The starting design was a 120-residue nanobody, modelled against helices and loops of a bacterial thioredoxin family protein.

The target sequence was: MLFRKKEENNENKNTRIKVLGSGCSKCNELEKNTKEVLKDLNIDEEVAHIKDFKEIMKYGVMTTPVLLVDEKILVSGRVPNIKELKELIQENI

The starting binder sequence was: EVQLVESGGGLVKPGGSLRLSCAASGFTVSGNPTAWFRQAPGKEREFVSAIEPNGKIEYADSVKGRFTISRDNAKNSLYLQMNSLRAEDTAVYYCAAEVKTDDGIAVFYWGQGTLVTVSS

In silico complex, binder last:
């Protein structure tokens, strides 16, 4: 390949699964649990962790962490256990 | 109880200046991200400027070089110095914060807003 694609700079915007939060403890926990669930379900998707305050504010959320799948809010202001998170992801992926 | 109270809005001629203040209580401006947003009549609320605990500052392109965000940790207050004001700057200005809680989540808070009118 002669040229490097620019899409890697926009990877967070194009990623189906996003965790919003500025690095709080529950925000990191939700990201970790989401990655674990994707692995358990054999889902080959990346998880983008959006940490920038002004970017998070654009989504209009009132609390973090937030889990988004295809721009839909699945989780807000809490970290579901693995069983619940599997169910939420399966219903929306 | 978290509160944000904006002040300093008013009527000013184009090219003029205003200084907005935001008095915060229930959290520290030094420990939490804070920002100014604005909403013109009939338009969506838009980002103006932010300052993070580590001192990182950002501005919307439309205000760079004209507006300066600052904070006073001793007074627990956020400020916006607005210079070279234009008619397009007419809006209600809101102070906002992302407040991290002891249970590891964050909550977003907004003030009531202060009106800035730039008019001949």

All structures and effects of replacements were computed, not measured. Residues were numbered sequentially along each chain, without an antibody numbering scheme.

The binder's CDR3 lay along a target loop, with A106 and F108 forming backbone hydrogen bonds to target T64 and M62, respectively. Binder P33, A35, A50, E98 and F108 gathered around target F53, while framework residues F37 and W110 met target M57. Binder I105 rested against target K26, P65 and G77.

Within the binder, replacing E with Q at position 98 was predicted to leave affinity about the same. The glutamate had hydrogen-bonded to target S22 and touched target F53. Glutamine kept only the F53 contact, but binder K100 gained a hydrogen bond to the backbone of target G23, possibly in compensation. The starting design remained the running best.

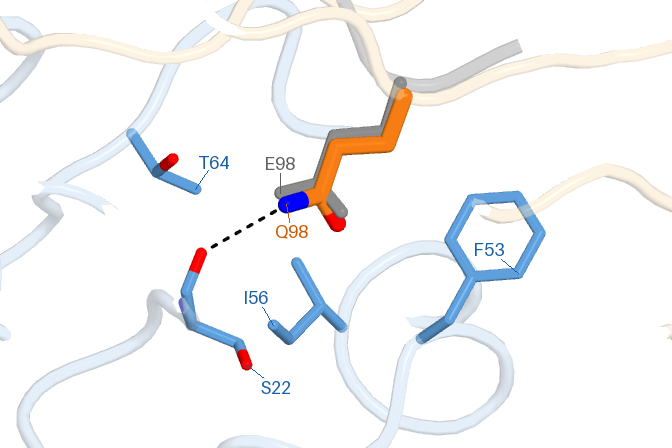
E to Q at position 98 is shown with the old side chain in gray, the new in orange, and target S22, F53, I56 and T64 in blue. Only one of the repeated predictions is pictured each time, with dashes for its possible hydrogen bonds; only those that persist from model to model count as bonds in the text.

With A to V at position 50, the modelled complex seemed about as tightly bound. Both side chains at this CDR2 position touched target F53, so the extra bulk found no new partner. Elsewhere, binder V107 reached target T63 and binder E58 no longer lay against target K54. The replacement was not kept.

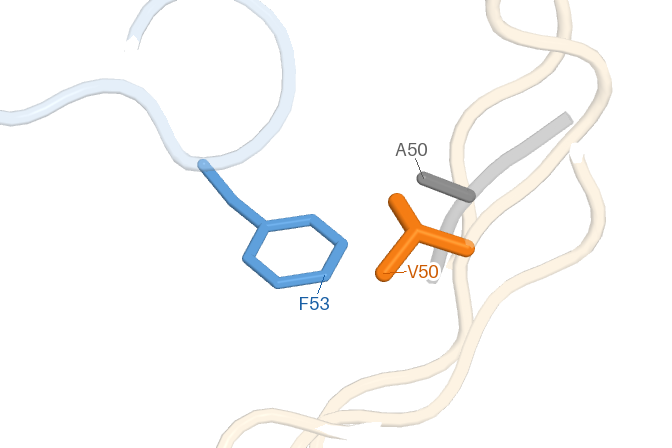
A to V at position 50 is shown beside target F53.

Adding P to N at position 33 was expected to make binding tighter, and this design became the running best. The CDR1 residue lay against target F53 before and after, so the contacts did not explain the gain. Release from proline's backbone constraint may have let the loop settle more comfortably.

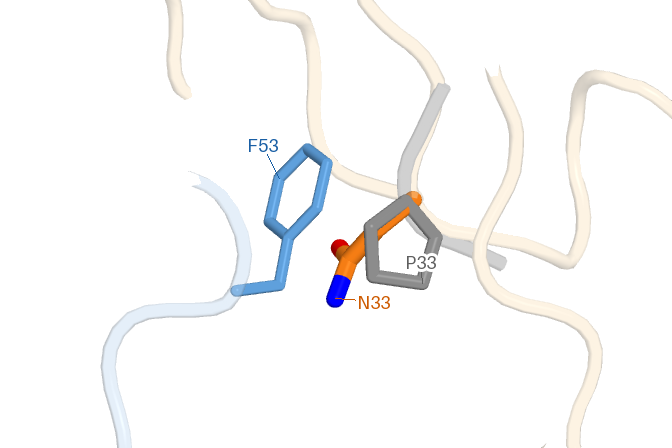
P to N at position 33 is shown beside target F53.

The E to Y replacement at position 52 increased the binder's predicted affinity and was carried forward. Glutamate at this CDR2 position had made no lasting contact, whereas tyrosine reached target F53. An aromatic ring probably made a better neighbour for that nonpolar side chain than a carboxylate, which prefers water.

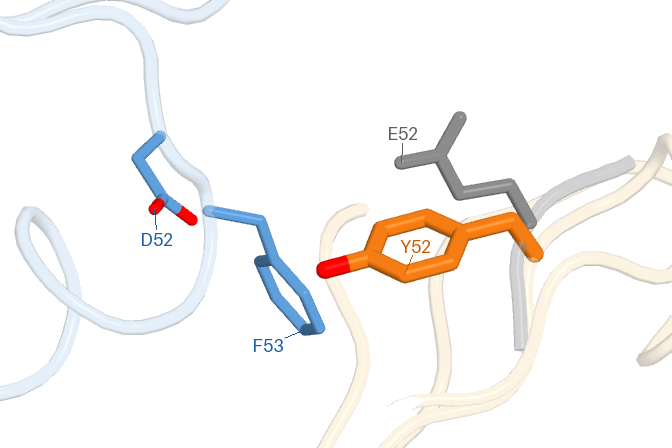
E to Y at binder position 52 is shown with target D52 and F53.

With V to K at position 107, the computed complex seemed about as tightly bound as the running best, which was retained. Valine and lysine alike only grazed target M62 and T63, suggesting that this CDR3 side chain was exposed enough to carry a charge.

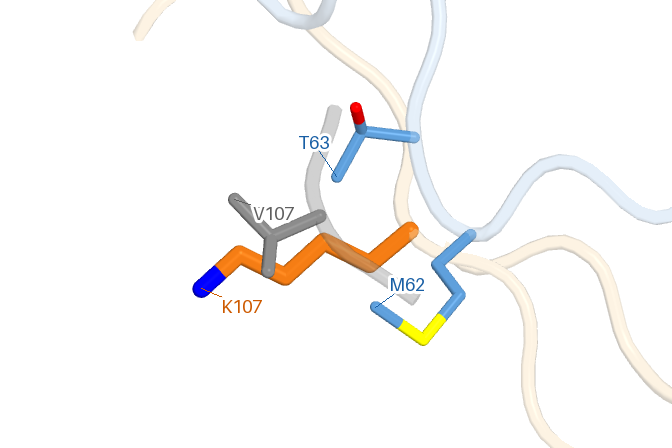
V to K at position 107 is shown with target M62 and T63.

Adding D to R at position 103 together with G to A at position 104 was expected to weaken binding. A backbone hydrogen bond between binder D103 and target K26 gave way to a glancing contact, while position 104 kept its backbone bond to that lysine. Arginine may have been unwelcome near a positive charge, or alanine may have strained the CDR3 loop, but their effects could not be separated.

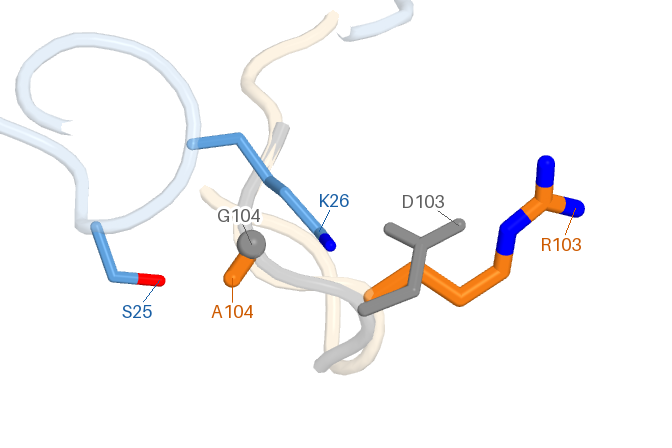
D to R at position 103 and G to A at position 104 are shown with target S25 and K26.

Within the binder, N to Y at position 33 decreased predicted affinity. Tyrosine touched target F53 as asparagine had, but binder Y52 lost its hold on that residue. The two tyrosines may have competed for the same space, and asparagine was kept.

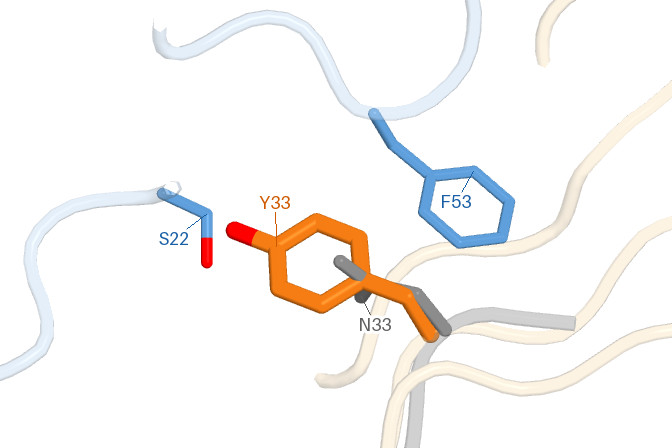
N to Y at position 33 is shown with target S22 and F53.

With E to D at position 98, the modelled complex seemed far more loosely bound. Aspartate preserved the hydrogen bond to target S22 and the contact with target F53, while binder F108 exchanged target T63 for V61. Reaching the same partners with a shorter side chain may have pulled CDR3 out of place, although these modest shifts did not account for so large a loss.

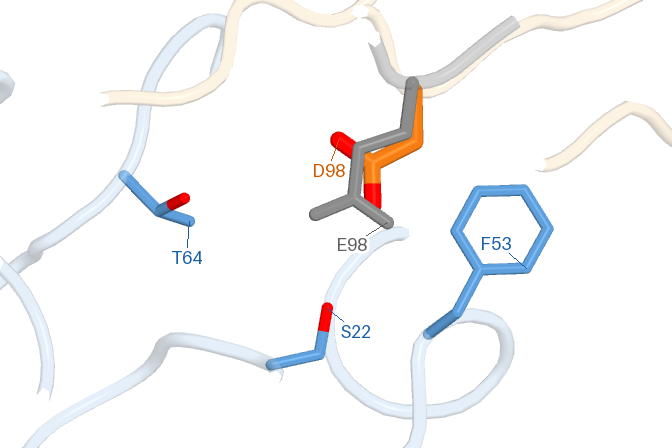
E to D at position 98 is shown with target S22, F53 and T64.

Introducing F to R at position 108 was predicted to make binding weaker. Arginine kept the backbone bond to target M62, reached target V61 and added a hydrogen bond to target T64, but gave up target F53 and T63. The new bond apparently did not repay the cost of putting a charge among largely nonpolar residues.

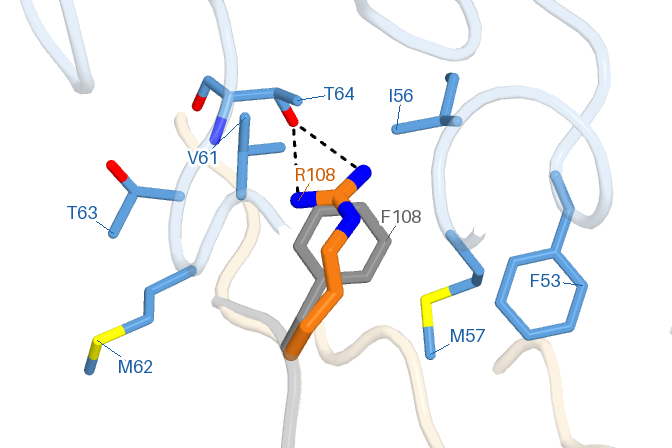
F to R at position 108 is shown with target F53, I56, M57 and V61 through T64.

The E to F replacement at position 98 lowered the binder's computed affinity. The ring lay against target F53 and T64 but could not hydrogen-bond to target S22, and binder F108 lost target T63. Since glutamine had shed the S22 bond without penalty, the ring's bulk or lack of polarity seemed the likelier cause.

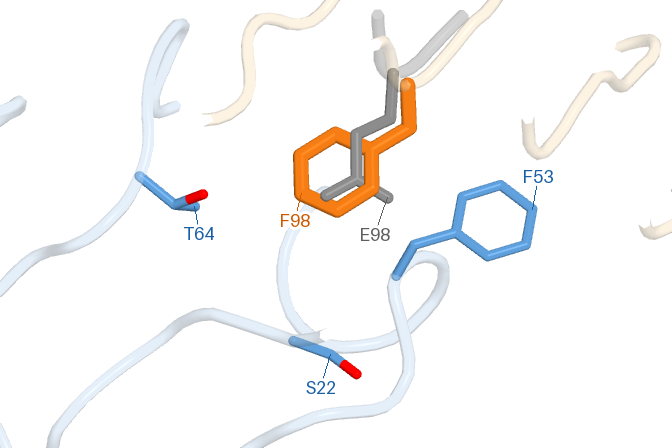
E to F at position 98 is shown with target S22, F53 and T64.

With N to D at position 33, the predicted complex seemed much more loosely bound. Contact with target F53 persisted, but binder A50 lost that ring and binder E58 lost its salt bridge to target K54. Aspartate and asparagine are nearly the same size, which pointed to the cost of placing a negative charge against a hydrophobic surface.

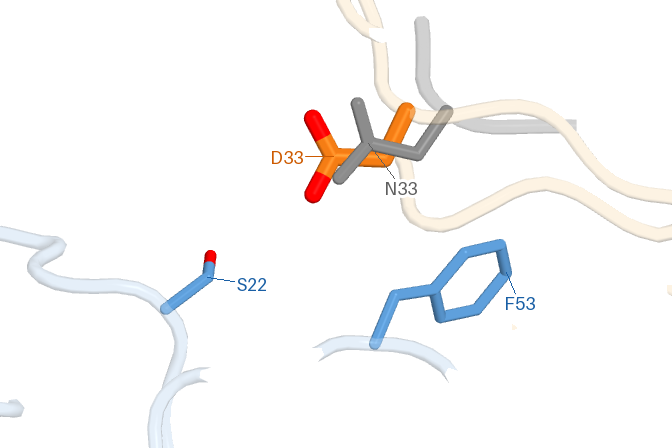
N to D at position 33 is shown with target S22 and F53.

Adding E to D at position 98 and I to F at position 105 was expected to make binding far weaker. Aspartate kept the glutamate's partners, and phenylalanine added target R78 to those of isoleucine. However, binder F108 lost target F53 and T63, and binder D103 lost its backbone hydrogen bond with target K26. Aspartate alone had already produced a large loss, which the phenylalanine did not rescue.

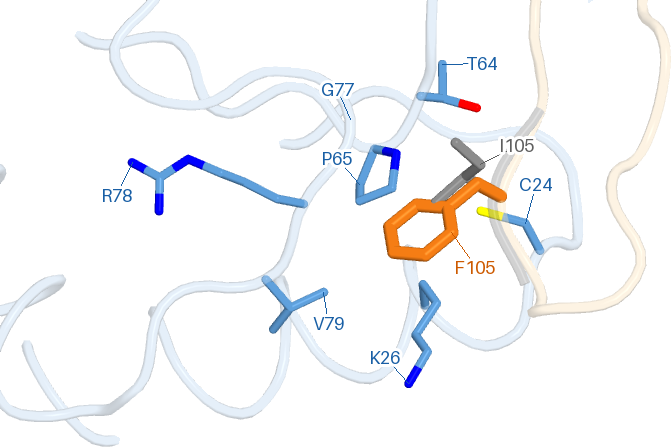
I to F at position 105 is shown with target K26, P65, G77 and R78.

Together, A to W at position 96 and V to H at position 107 increased the binder's predicted affinity, and both entered the running best. Where alanine had only brushed target M57, tryptophan lay against both F53 and M57, and histidine made firmer contact with target T63. Binder F37 and F47 now met target F53 in place of binder N33 and E98, and binder K100 hydrogen-bonded to target S22. Fuller burial of the hydrophobic patch was a plausible reason, but neither replacement was tested alone.

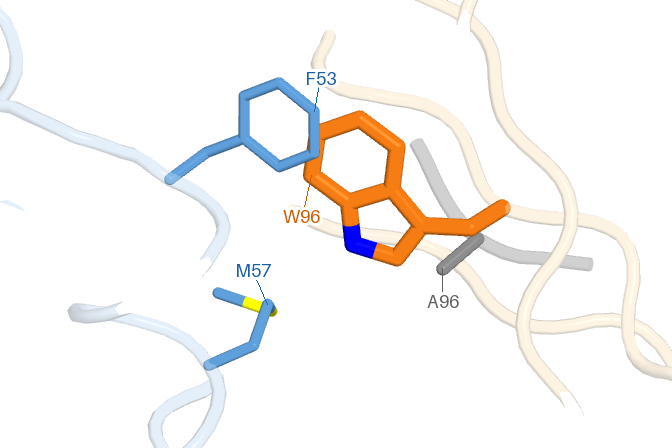
A to W at position 96 is shown with target F53 and M57.

With A to H at position 106, the modelled complex seemed about as tightly bound, and alanine was retained. Histidine preserved the backbone bond to target T64, touched target C24 and hydrogen-bonded to target S22. Binder K100 lost its own bond to that serine, so the change may have amounted to an exchange of partners.

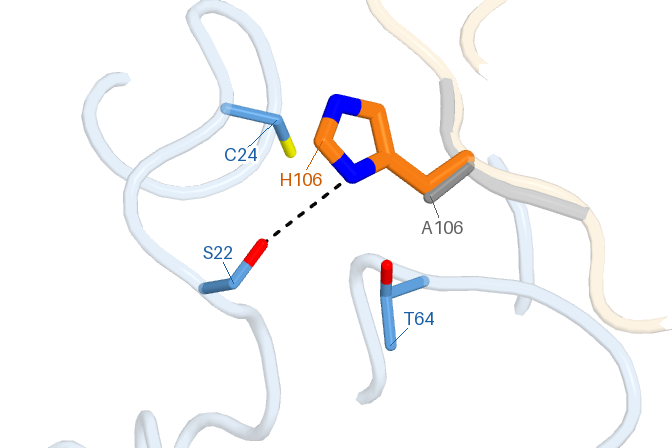
A to H at position 106 is shown with target S22, C24 and T64.

Adding I to F at position 105 on its own was expected to make little difference to binding. The ring kept target K26 and G77 and extended to target P65 and R78, while binder G104 gained a backbone bond to K26. The wider contact brought no evident advantage, and isoleucine stayed.

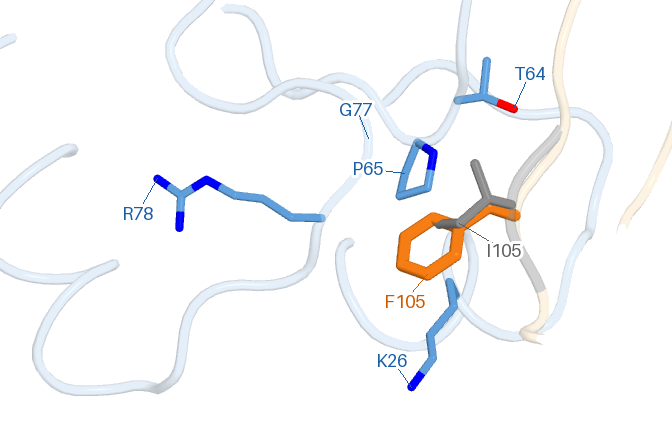
I to F at position 105 is shown with target K26, T64, P65, G77 and R78.

Within the binder, A to G at position 35 sharply decreased predicted affinity. This CDR1 alanine had only skimmed target F53, and glycine made no stable contact. Although binder I105 gained target P65, binder F37, F108 and W110 lost target F53, V61 and M62, respectively. The methyl group probably supported neighbouring aromatic side chains, or glycine loosened the backbone beneath them.

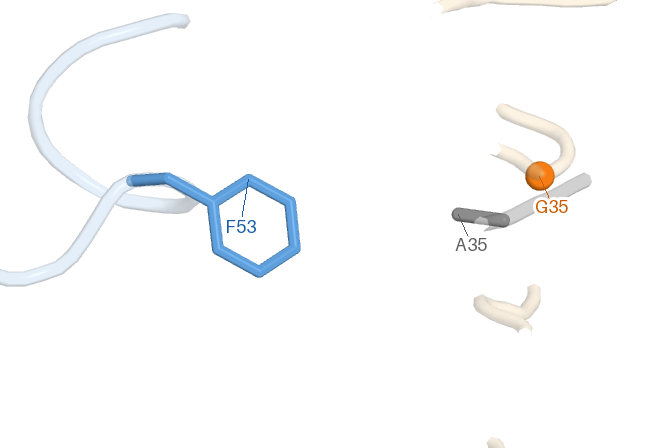
A to G at position 35 is shown beside target F53.

With F to W at position 108, the computed complex seemed more loosely bound. Tryptophan held target I56, M57 and M62 and gained F53, but lost V61, T63 and T64 in the target loop. Binder W96 also lost target M57, and binder K100 its bond to target S22. The larger ring appeared to fit poorly beside the loop and to disturb its neighbours.

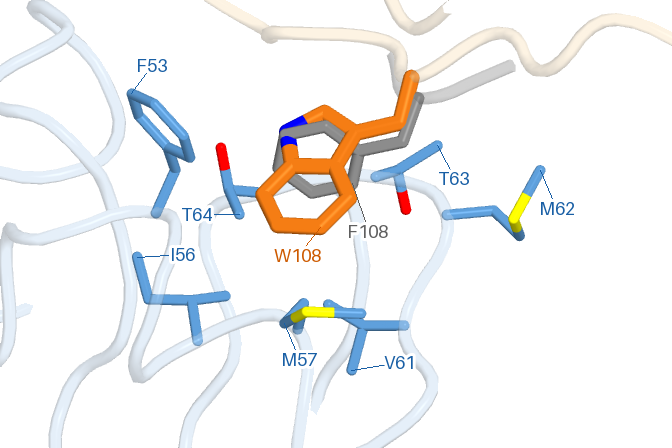
F to W at position 108 is shown with target F53, I56, M57 and V61 through T64.

Combining W to A at position 96 with F to L at position 108 was predicted to leave binding much the same, and the running best stood. Alanine scarcely reached target F53 and M57, while leucine kept target M57, V61 and the M62 backbone bond but lost I56, T63 and T64. Binder N33 returned to target F53 as binder F37 and F47 left it. The contacts did not explain this tolerance, which cautioned against crediting the earlier gain to binder W96 alone.

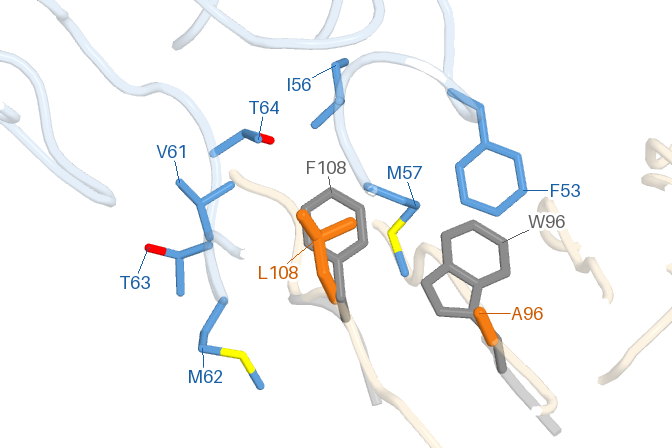
W to A at position 96 and F to L at position 108 are shown with target F53, I56, M57 and V61 through T64.

The I to A replacement at position 105 reduced the binder's modelled affinity. Isoleucine had rested on target K26 and G77, which alanine only grazed. Binder D103 and G104 gained polar bonds to target K26, including a salt bridge from D103, but binder K100 lost target S22 and binder F108 lost target T63. As phenylalanine had been tolerated, the position seemed to need a sizeable nonpolar side chain.

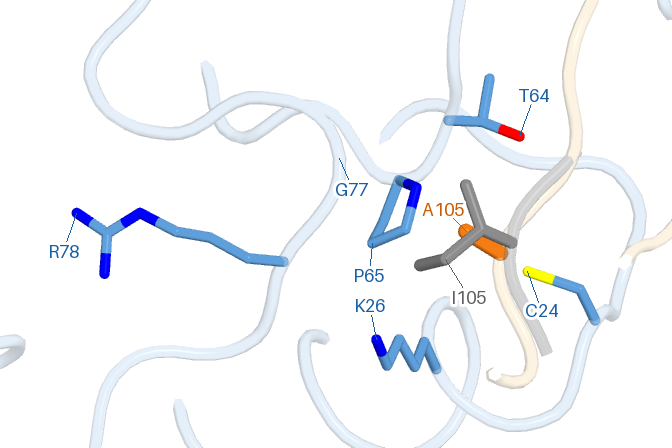
I to A at position 105 is shown with target C24, K26, T64, P65 and G77.

The best design overall carried P to N at position 33, E to Y at position 52, A to W at position 96 and V to H at position 107. It was predicted to bind far better than the starting design, and its interface was modelled with confidence.

Its sequence was: EVQLVESGGGLVKPGGSLRLSCAASGFTVSGNNTAWFRQAPGKEREFVSAIYPNGKIEYADSVKGRFTISRDNAKNSLYLQMNSLRAEDTAVYYCWAEVKTDDGIAHFYWGQGTLVTVSS

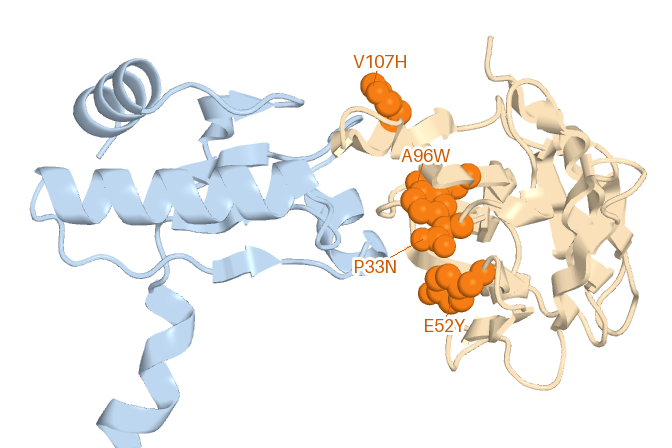
The whole final complex is shown with the target in pale blue, the binder in pale orange, and side chains that differ from the start as orange spheres.

The predictions favored a binder that covered target F53 and M57 with aromatic side chains, supplied here by F37, F47, Y52, W96, F108 and W110, while binder positions 106 and 108 paired with the backbone of target T64 and M62. Position 108 suited phenylalanine, or leucine alongside alanine at 96, and position 105 suited isoleucine or phenylalanine. Asparagine was preferred at 33, alanine at 35, and tryptophan at 96 jointly with histidine at 107. Position 98 called for a long polar side chain, glutamate or glutamine, near target S22. The changes to avoid were above all aspartate at 33 or 98 and glycine at 35, followed by aromatic rings at 33 or 98, arginine or tryptophan at 108, alanine at 105, and arginine at 103 combined with alanine at 104.